Scientist: The target is a response regulator receiver domain-containing protein from Catalinimonas alkaloidigena: MKKLRTILIIDDDPIFTEMATMIIKHWQLSEHVISALNGKEGLALLQKYCGADPSSLCPDLILLDINMPVMNGFEFLEEFQHLAFVETPQVIVCTSSQELYDLEKVQKLGVIGNMGKPFKPAKLQEIMEAWEHQHNL

The starting nanobody, numbered sequentially, is: QVQLQESGGGLVQPGGSLRLSCAASGSKFPLFVMGWYRQAPGKQRELVAAIFLDGSAAYADSVKGRFTISRDNAKNTVYLQMNSLKPEDTAVYYCTAIGEYTWDQYWGQGTQVTVSS

In silico complex, binder last:
């Protein structure tokens, strides 16, 4: 997979976010990693960094948890559809294997894949390589 | 099943040092990541340091320059050398590991570190 510019992690669990950040940096999967504790903070970071002249902190990938307080992952995805981007971030749902969610619903909202926790570099690479292949035919 | 056992916690004065150890048992495969989290009373558990199988390490900003993580693969053990300890370092310290083969995350029971005069 191509090295990412910025990964935004939207997840209310710092145990996950902190370890995922260290793993992403160790594997050099992204130049920057930023995080938000809920969907509302995630939207605020996107609005801050992804205007008409995007910052290097405007993410090209979002790792999104579904079950969060304040604004959950489904609510985030619905609001995300209304934002305008120079280059639209891709979204991967990243949630615990014990949580139930409707995969058909998330696919209709334009996510490119899903993975469980803890963060697995090989799974991210698999999803990104499949997406890149599909779009470079 | 991987089991993690911490040791080396205790009471120490500010400016003092402690060395935590965590021995892993029950793994047929290398532990990809070993590390330490801590939890102070009334606070969320936070990552302190992690060390990867190749020996490269990462640290939380709050402990950089004071703490050193290391591992002994022959003993299947991770260490945390804690120097220049501060009252803010008072917490229960938990060992954690992620197995490369299964990608399961394992936790120890925790060891108390108290920094007080």
């Amino acid at each position: 997979m191509k090295k990412l510019r910025t990964i935004l992690i939207i997840d209310d669990d710092p145990i996950f976010t902190e370890m995922a950040t260290m793993i992403i940096k160790h594997w050099q999967l992204s130049e920057h990693v930023i995080s938000a504790l809920n969907g509302k903070e995630g939207l605020a970071l996107l609005q801050k960094y992804c205007g008409a002249d995007p910052s290097s902190l405007c993410p090209d990938l979002i790792l999104l948890d579904i079950n969060m307080p304040v604004m959950n992952g489904f609510e985030f995805l619905e609001e995300f559809q209304h934002l305008a981007f120079v280059e639209t971030p891709q979204v991967i749902v990243c949630t615990s294997s014990q949580e139930l969610y409707d995969l058909e619903k998330v696919q209709k909202l334009g996510v490119i894949g899903n993975m469980g926790k803890p963060f697995k570099p090989a799974k991210l690479q698999e999803i990104m390589e499949a997406w890149e292949h599909q779009h470079n035919l | 099943q991987v089991q993690l056992q911490e040791s080396g916690g205790g009471l120490v004065q500010p400016g003092g040092s402690l060395r935590l150890s965590c021995a892993a048992s029950g793994s047929k495969f290398p532990l990809f990541v070993m590390g330490w989290y801590r939890q102070a009373p009334g606070k969320q558990r936070e990552l302190v340091a992690a060390i990867f199988l190749d020996g490269s390490a990462a640290y939380a900003d709050s402990v950089k320059g004071r703490f050193t993580i290391s591992r002994d693969n022959a003993k299947n053990t991770v260490y945390l050398q804690m120097n220049s300890l501060k009252p803010e370092d008072t917490a229960v310290y938990y060992c954690t590991a992620i197995g490369e083969y299964t990608w399961d995350q394992y936790w120890g029971q925790g060891t108390q570190v108290t920094v007080s005069s």

Colleague: Every structure and outcome here is computed, not measured.

Scientist: Would I98L make the binder better?

Colleague: Probably not; it looks far worse. Ile98 in CDR3 packs against the target's Met19, and with leucine no reliable binding pose emerges. Leucine is equally hydrophobic but branches farther from the backbone, so shape may matter here.

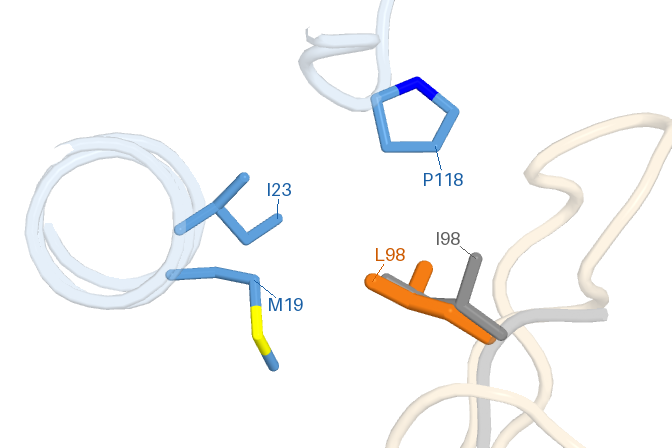
I98L beside target Met19, Ile23 and Pro118, with the old side chain gray, the new orange and target residues blue. Dashes in these pictures mark polar contacts in a single prediction; some don't hold up in repeat predictions, and the text doesn't count them.

Scientist: Is the A58M variant predicted to bind more strongly?

Colleague: No, it appears to bind much more weakly. Ala58 in CDR2 rests against the target's Met22. Methionine leaves the placement uncertain, perhaps because a long side chain has no room there.

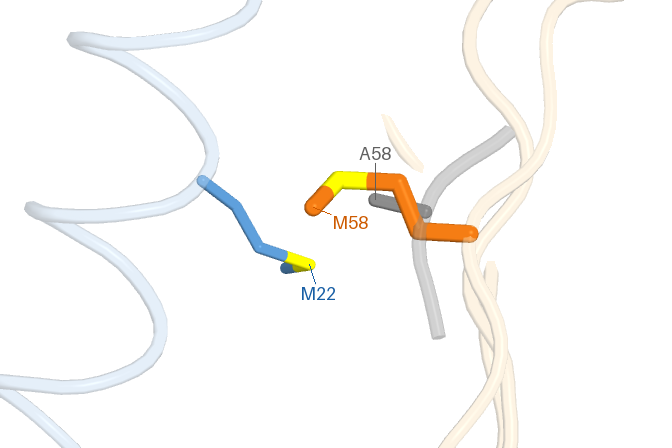
A58M beside target Met22.

Scientist: How does T102E with D104V compare with the starting design?

Colleague: It probably outperforms it, and becomes the working design. Neither CDR3 position held a steady contact before; now Glu102 still holds none, and Val104 just grazes the target's Pro118. Between them, however, the binder's Trp103 gains packing on Pro118 and hydrogen bonds to the target backbone at Pro118 and Phe119. The loop may sit better, though neither substitution can be credited alone.

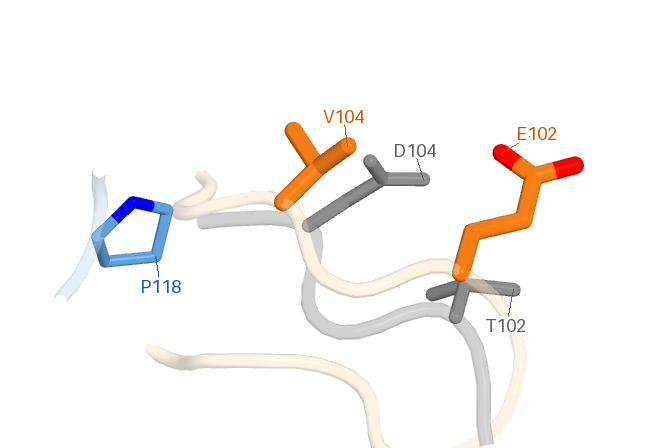
T102E and D104V, with target Pro118.

Scientist: Would F52Y with D54N hurt the binder's grip?

Colleague: Yes, it is expected to weaken binding greatly. In CDR2, Phe52 lies against Met22, Ile23 and His26 on a target helix, while Asp54 brushes His26. The variant has no dependable pose. A hydroxyl may suit that largely nonpolar patch poorly, but the lost charge could also contribute.

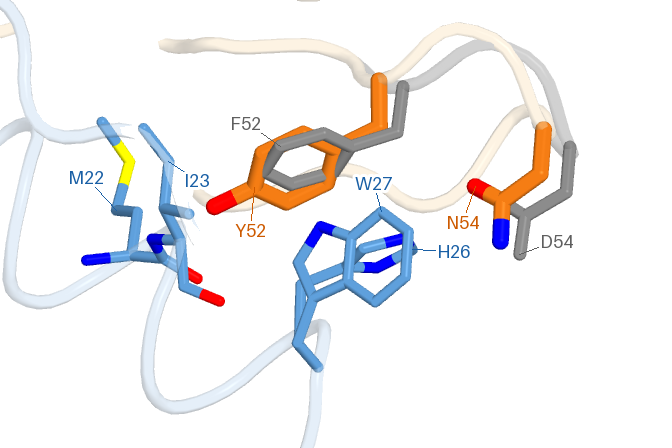
F52Y and D54N near target Met22, Ile23, His26 and Trp27.

Scientist: What's the binding outcome of F52L?

Colleague: A large predicted reduction. Leucine gives up the ring's packing and only skims the target's Ile23, Trp27 and Pro121. Hydrogen bonds vanish elsewhere too, from the binder's Leu47 to target Glu18 and from its Trp103 to the target backbone. The ring seems to help seat the whole binder.

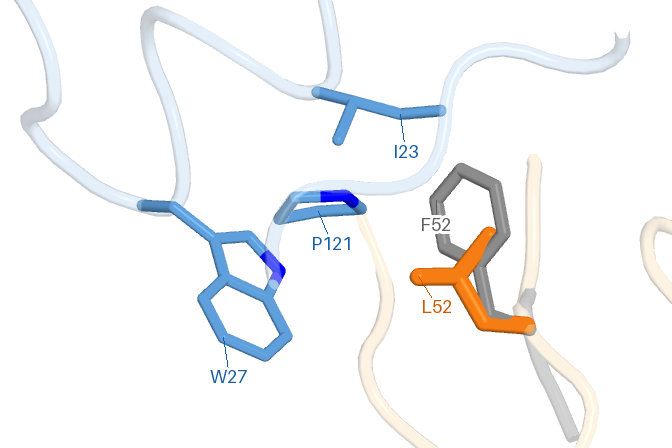
F52L with target Ile23, Trp27 and Pro121, the old binder laid onto the new pose.

Scientist: What would A58G do to target engagement?

Colleague: Probably strengthen it, so it joins the working design. Glycine has less contact with the target's Met22 than alanine did, but the binder's Ala50 now packs on target Met19. Removing the methyl may let this face settle against the helix, which fits methionine's poor showing at 58.

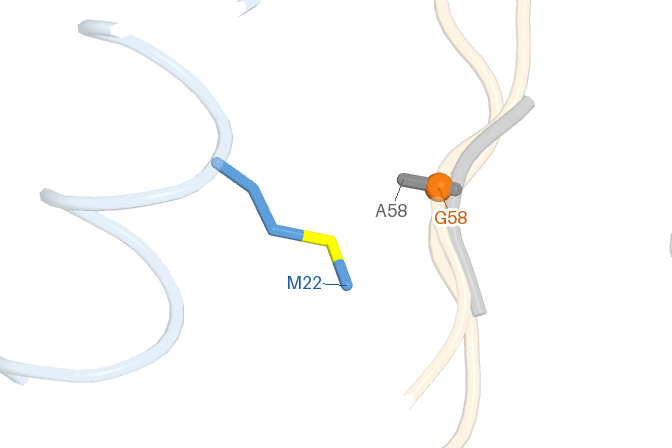
A58G beside target Met22.

Scientist: Would L53S improve the binder?

Colleague: Probably not; it looks much worse. Neither leucine nor serine at this CDR2 position touches the target consistently, so the contacts don't explain it. Leucine might support the loop's shape.

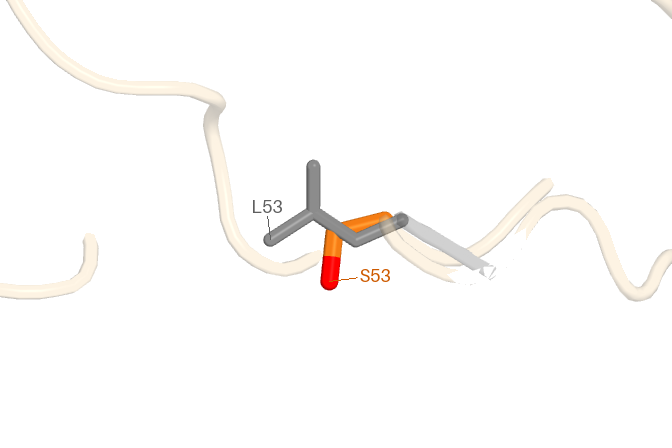
L53S, with no target residue close enough to draw.

Scientist: Is F32Y predicted to bind more tightly?

Colleague: No, it appears comparable, and is not kept. Phe32 in CDR1 packs against the target's Ile23, Trp27 and Pro121, whereas tyrosine keeps only Trp27. Retaining an aromatic ring may be enough.

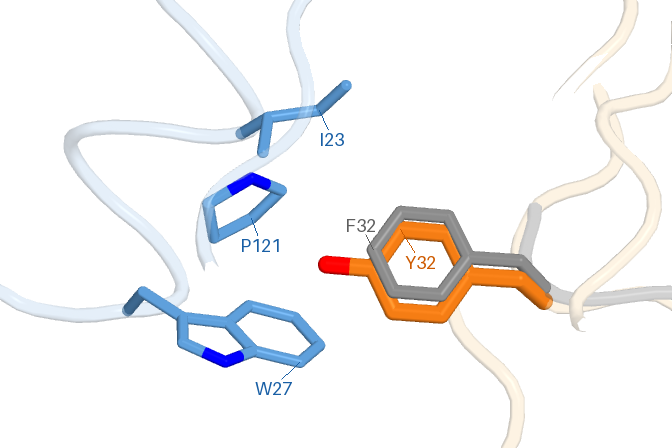
F32Y among target Ile23, Trp27 and Pro121.

Scientist: How does T96N measure up against the working design?

Colleague: It probably falls far short. Thr96 in CDR3 lightly touches the target's Met19; asparagine loses that, and the pose shifts. The binder's Phe32 leaves target Ile23, Trp27 and Pro121 for Pro118 and Lys120, and its Trp103 hydrogen-bonds to target Asp13. The new contacts don't appear to compensate, and threonine may help keep the binder aligned.

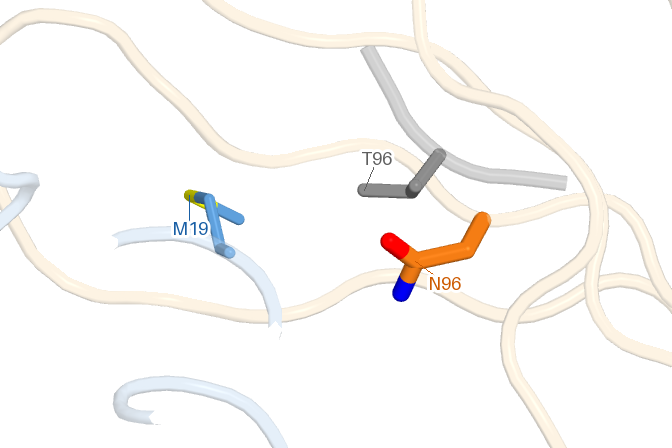
T96N beside target Met19.

Scientist: Would D54Y with I98W loosen the binder's hold?

Colleague: Yes, severely, by the prediction. Asp54 grazes the target's His26, and Ile98 now packs on target Pro118. With large aromatics at both positions, no convincing pose is found. Crowding is plausible, but either could be responsible.

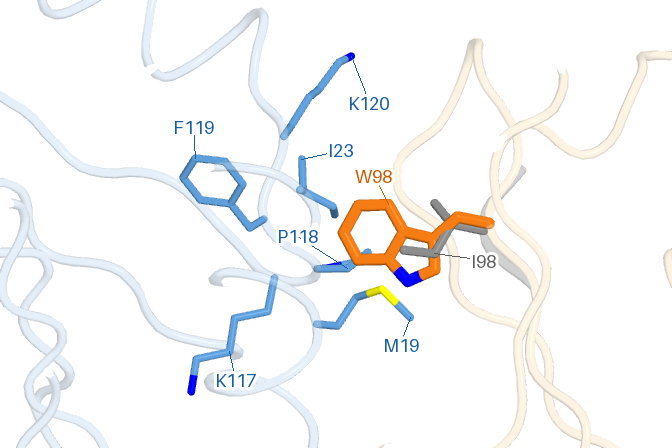
I98W laid onto the earlier design's pose, with target Met19, Ile23, Lys117, Pro118, Phe119 and Lys120.

Scientist: What comes of A50L with F52W?

Colleague: A steep drop in predicted binding. Ala50 sits against the target's Met19, and Phe52 against its Met22, Ile23 and His26. Enlarging both CDR2 residues leaves the pose unresolved, possibly by overfilling a close fit along the helix.

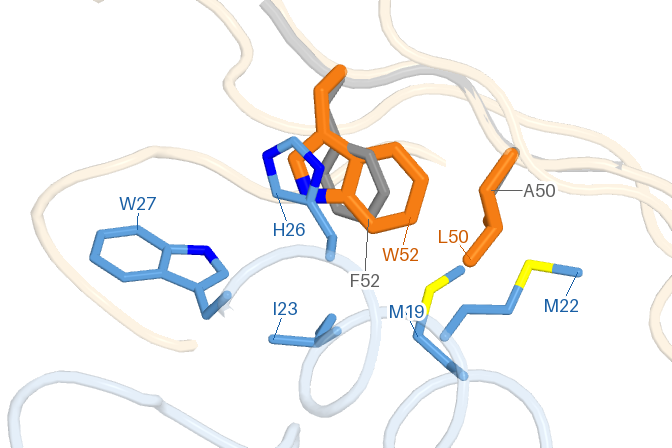
A50L and F52W laid onto the earlier design's pose, with target Met19, Met22, Ile23, His26 and Trp27.

Scientist: What do you expect for engagement with F52S?

Colleague: Probably much weaker engagement, with no trustworthy pose. Serine is small and polar, and presumably cannot cover the target's Met22, Ile23 and His26 as the ring does.

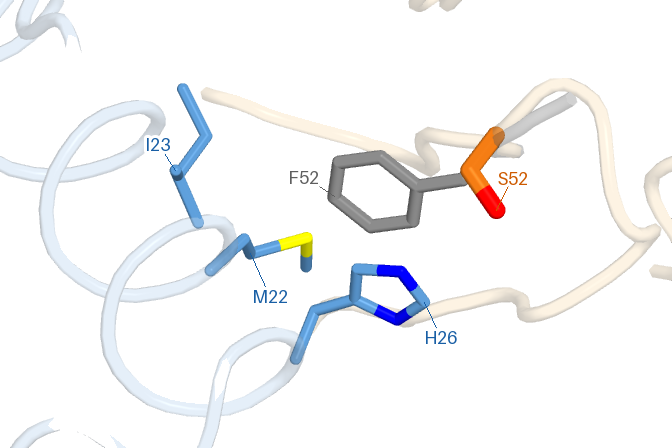
F52S laid onto the earlier design's pose, with target Met22, Ile23 and His26.

Scientist: Would F52V make a better binder?

Colleague: Probably not; it looks far worse. The ring's packing gives way to an uncertain pose. Valine, like leucine, is nonpolar, so hydrophobicity alone seems insufficient; the patch apparently wants a broad, flat side chain.

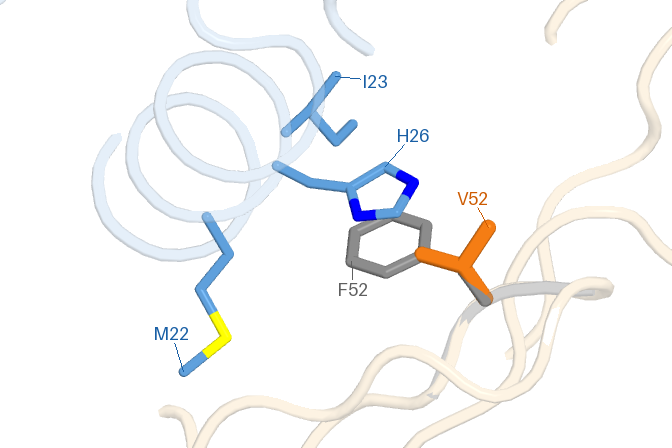
F52V laid onto the earlier design's pose, with target Met22, Ile23 and His26.

Scientist: Is F52S with V104Y predicted to bind more strongly?

Colleague: No, it appears far weaker, and cannot be placed with confidence. Phe52's helix packing is removed, and tyrosine replaces a valine that only skims the target's Pro118. F52S alone already does badly, so we learn only that Tyr104 offers no rescue.

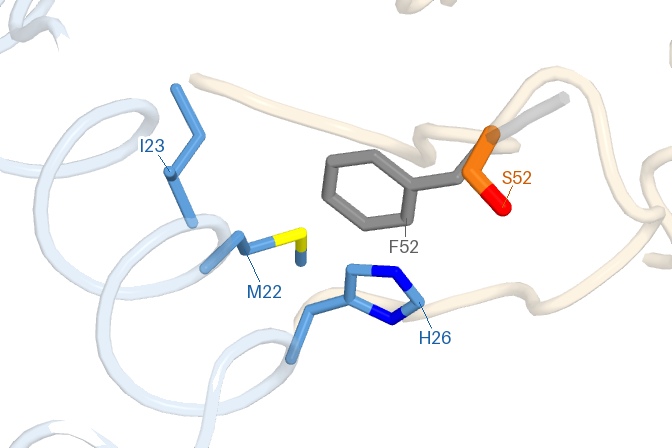
F52S laid onto the earlier design's pose, with target Met22, Ile23 and His26.

Scientist: How does F52N with D54N compare with the working design?

Colleague: It probably underperforms badly, without a settled pose. Polar amides replace both the ring on the target's helix and the aspartate near its His26. Losing the ring could be enough, judging by the single substitutions at 52; D54N's own effect remains unknown.

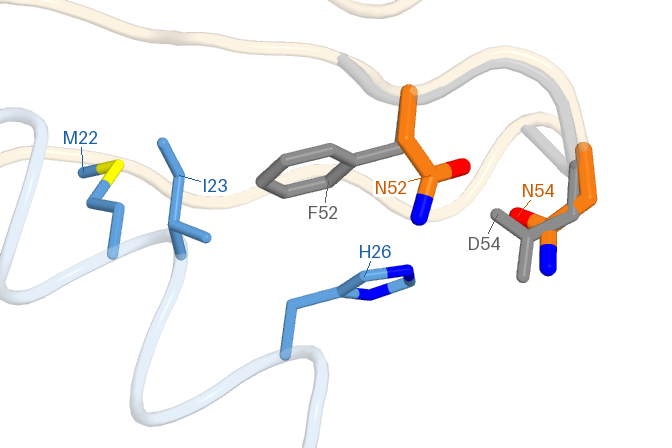
F52N and D54N laid onto the earlier design's pose, with target Met22, Ile23 and His26.

Scientist: Would W103D hurt the binder's grip?

Colleague: No, it is predicted to improve it, and enters the working design. Trp103 packs along the target from Pro118 to Pro121 and hydrogen-bonds to the backbone at Pro118 and Phe119. Aspartate trades all that for a salt bridge with target Lys120, on which the binder's Ile98 now packs too. Pairing with the lysine's charge seems to serve better than covering it with a bulky ring.

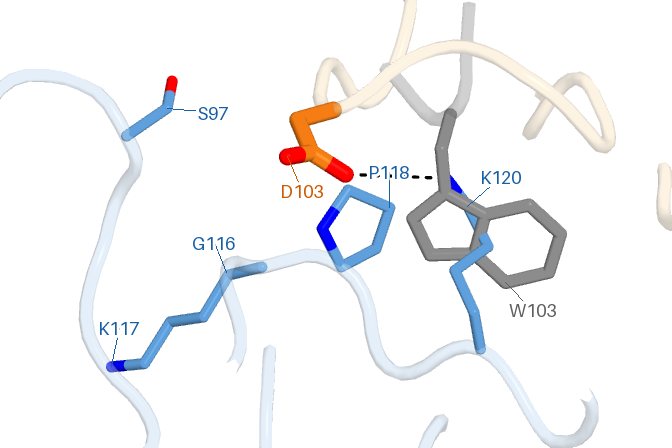
W103D with target Ser97, Gly116, Lys117, Pro118 and Lys120, the old binder laid onto the new pose.

Scientist: What's the outcome of I98V with V104I?

Colleague: A reduction in predicted binding. Val98 packs on the target's Pro118 and Lys120 as isoleucine did, and position 104 still just brushes its Lys117 and Pro118. The unchanged contacts don't explain the decline or show which substitution causes it.

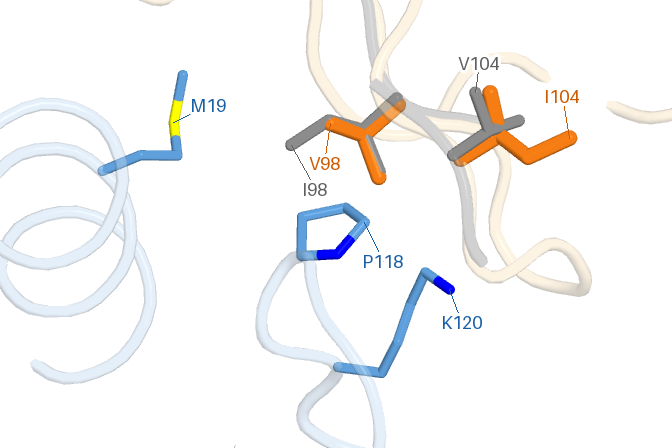
I98V and V104I near target Met19, Pro118 and Lys120.

Scientist: What would F32Y do to engagement, now that Asp103 is present?

Colleague: Probably nothing appreciable, so phenylalanine stays. Tyrosine keeps the packing on the target's Pro121, loses its Ile23 and adds a hydrogen bond to its Phe119 backbone. Meanwhile the binder's Ile98 loses contact with target Lys120. Gains and losses may cancel.

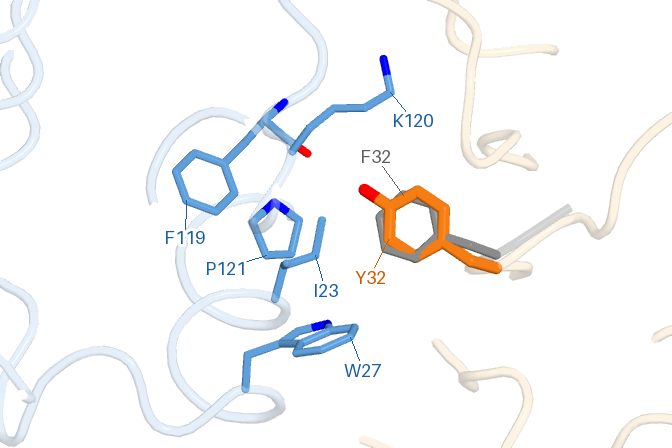
F32Y with target Ile23, Trp27, Phe119, Lys120 and Pro121.

Scientist: Which design comes out best overall?

Colleague: The one carrying A58G, T102E, W103D and D104V, which ranks far above the start and has a confidently predicted interface: QVQLQESGGGLVQPGGSLRLSCAASGSKFPLFVMGWYRQAPGKQRELVAAIFLDGSAGYADSVKGRFTISRDNAKNTVYLQMNSLKPEDTAVYYCTAIGEYEDVQYWGQGTQVTVSS

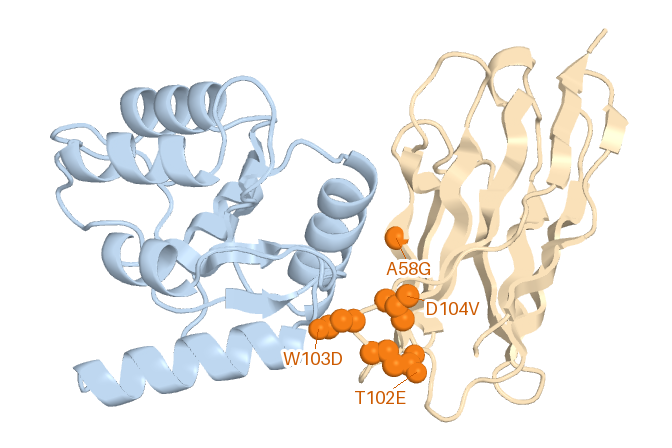
The final complex, target pale blue and binder pale orange, with side chains that differ from the start as orange spheres.

Scientist: So what does this target want from a binder?

Colleague: The predictions favor close nonpolar packing along its helix. The binder's Phe52 covers target Met22, Ile23 and His26, with small residues nearby: alanine at 50 and glycine at 58. Phe32 meets target Ile23 and Pro121, and tyrosine does about as well there.

Other contacts go untested by substitution. The binder's Tyr37, Arg45 and Trp107 gather around target Ile15, its Val33 and Leu47 pack on Met19, and its Leu47 and Ser56 hydrogen-bond to Glu18 and His26, respectively.

At the target's loop, the predictions favor isoleucine at 98 against Pro118 and Lys120, and aspartate at 103 to pair with that lysine, which the binder's Glu102 also reaches through a backbone hydrogen bond. They argue against smaller or nonaromatic residues at 52, a long side chain at 58 and leucine at 98. They also disfavor serine at 53 and asparagine at 96, although the original Leu53 and Thr96 have little or no contact with the target.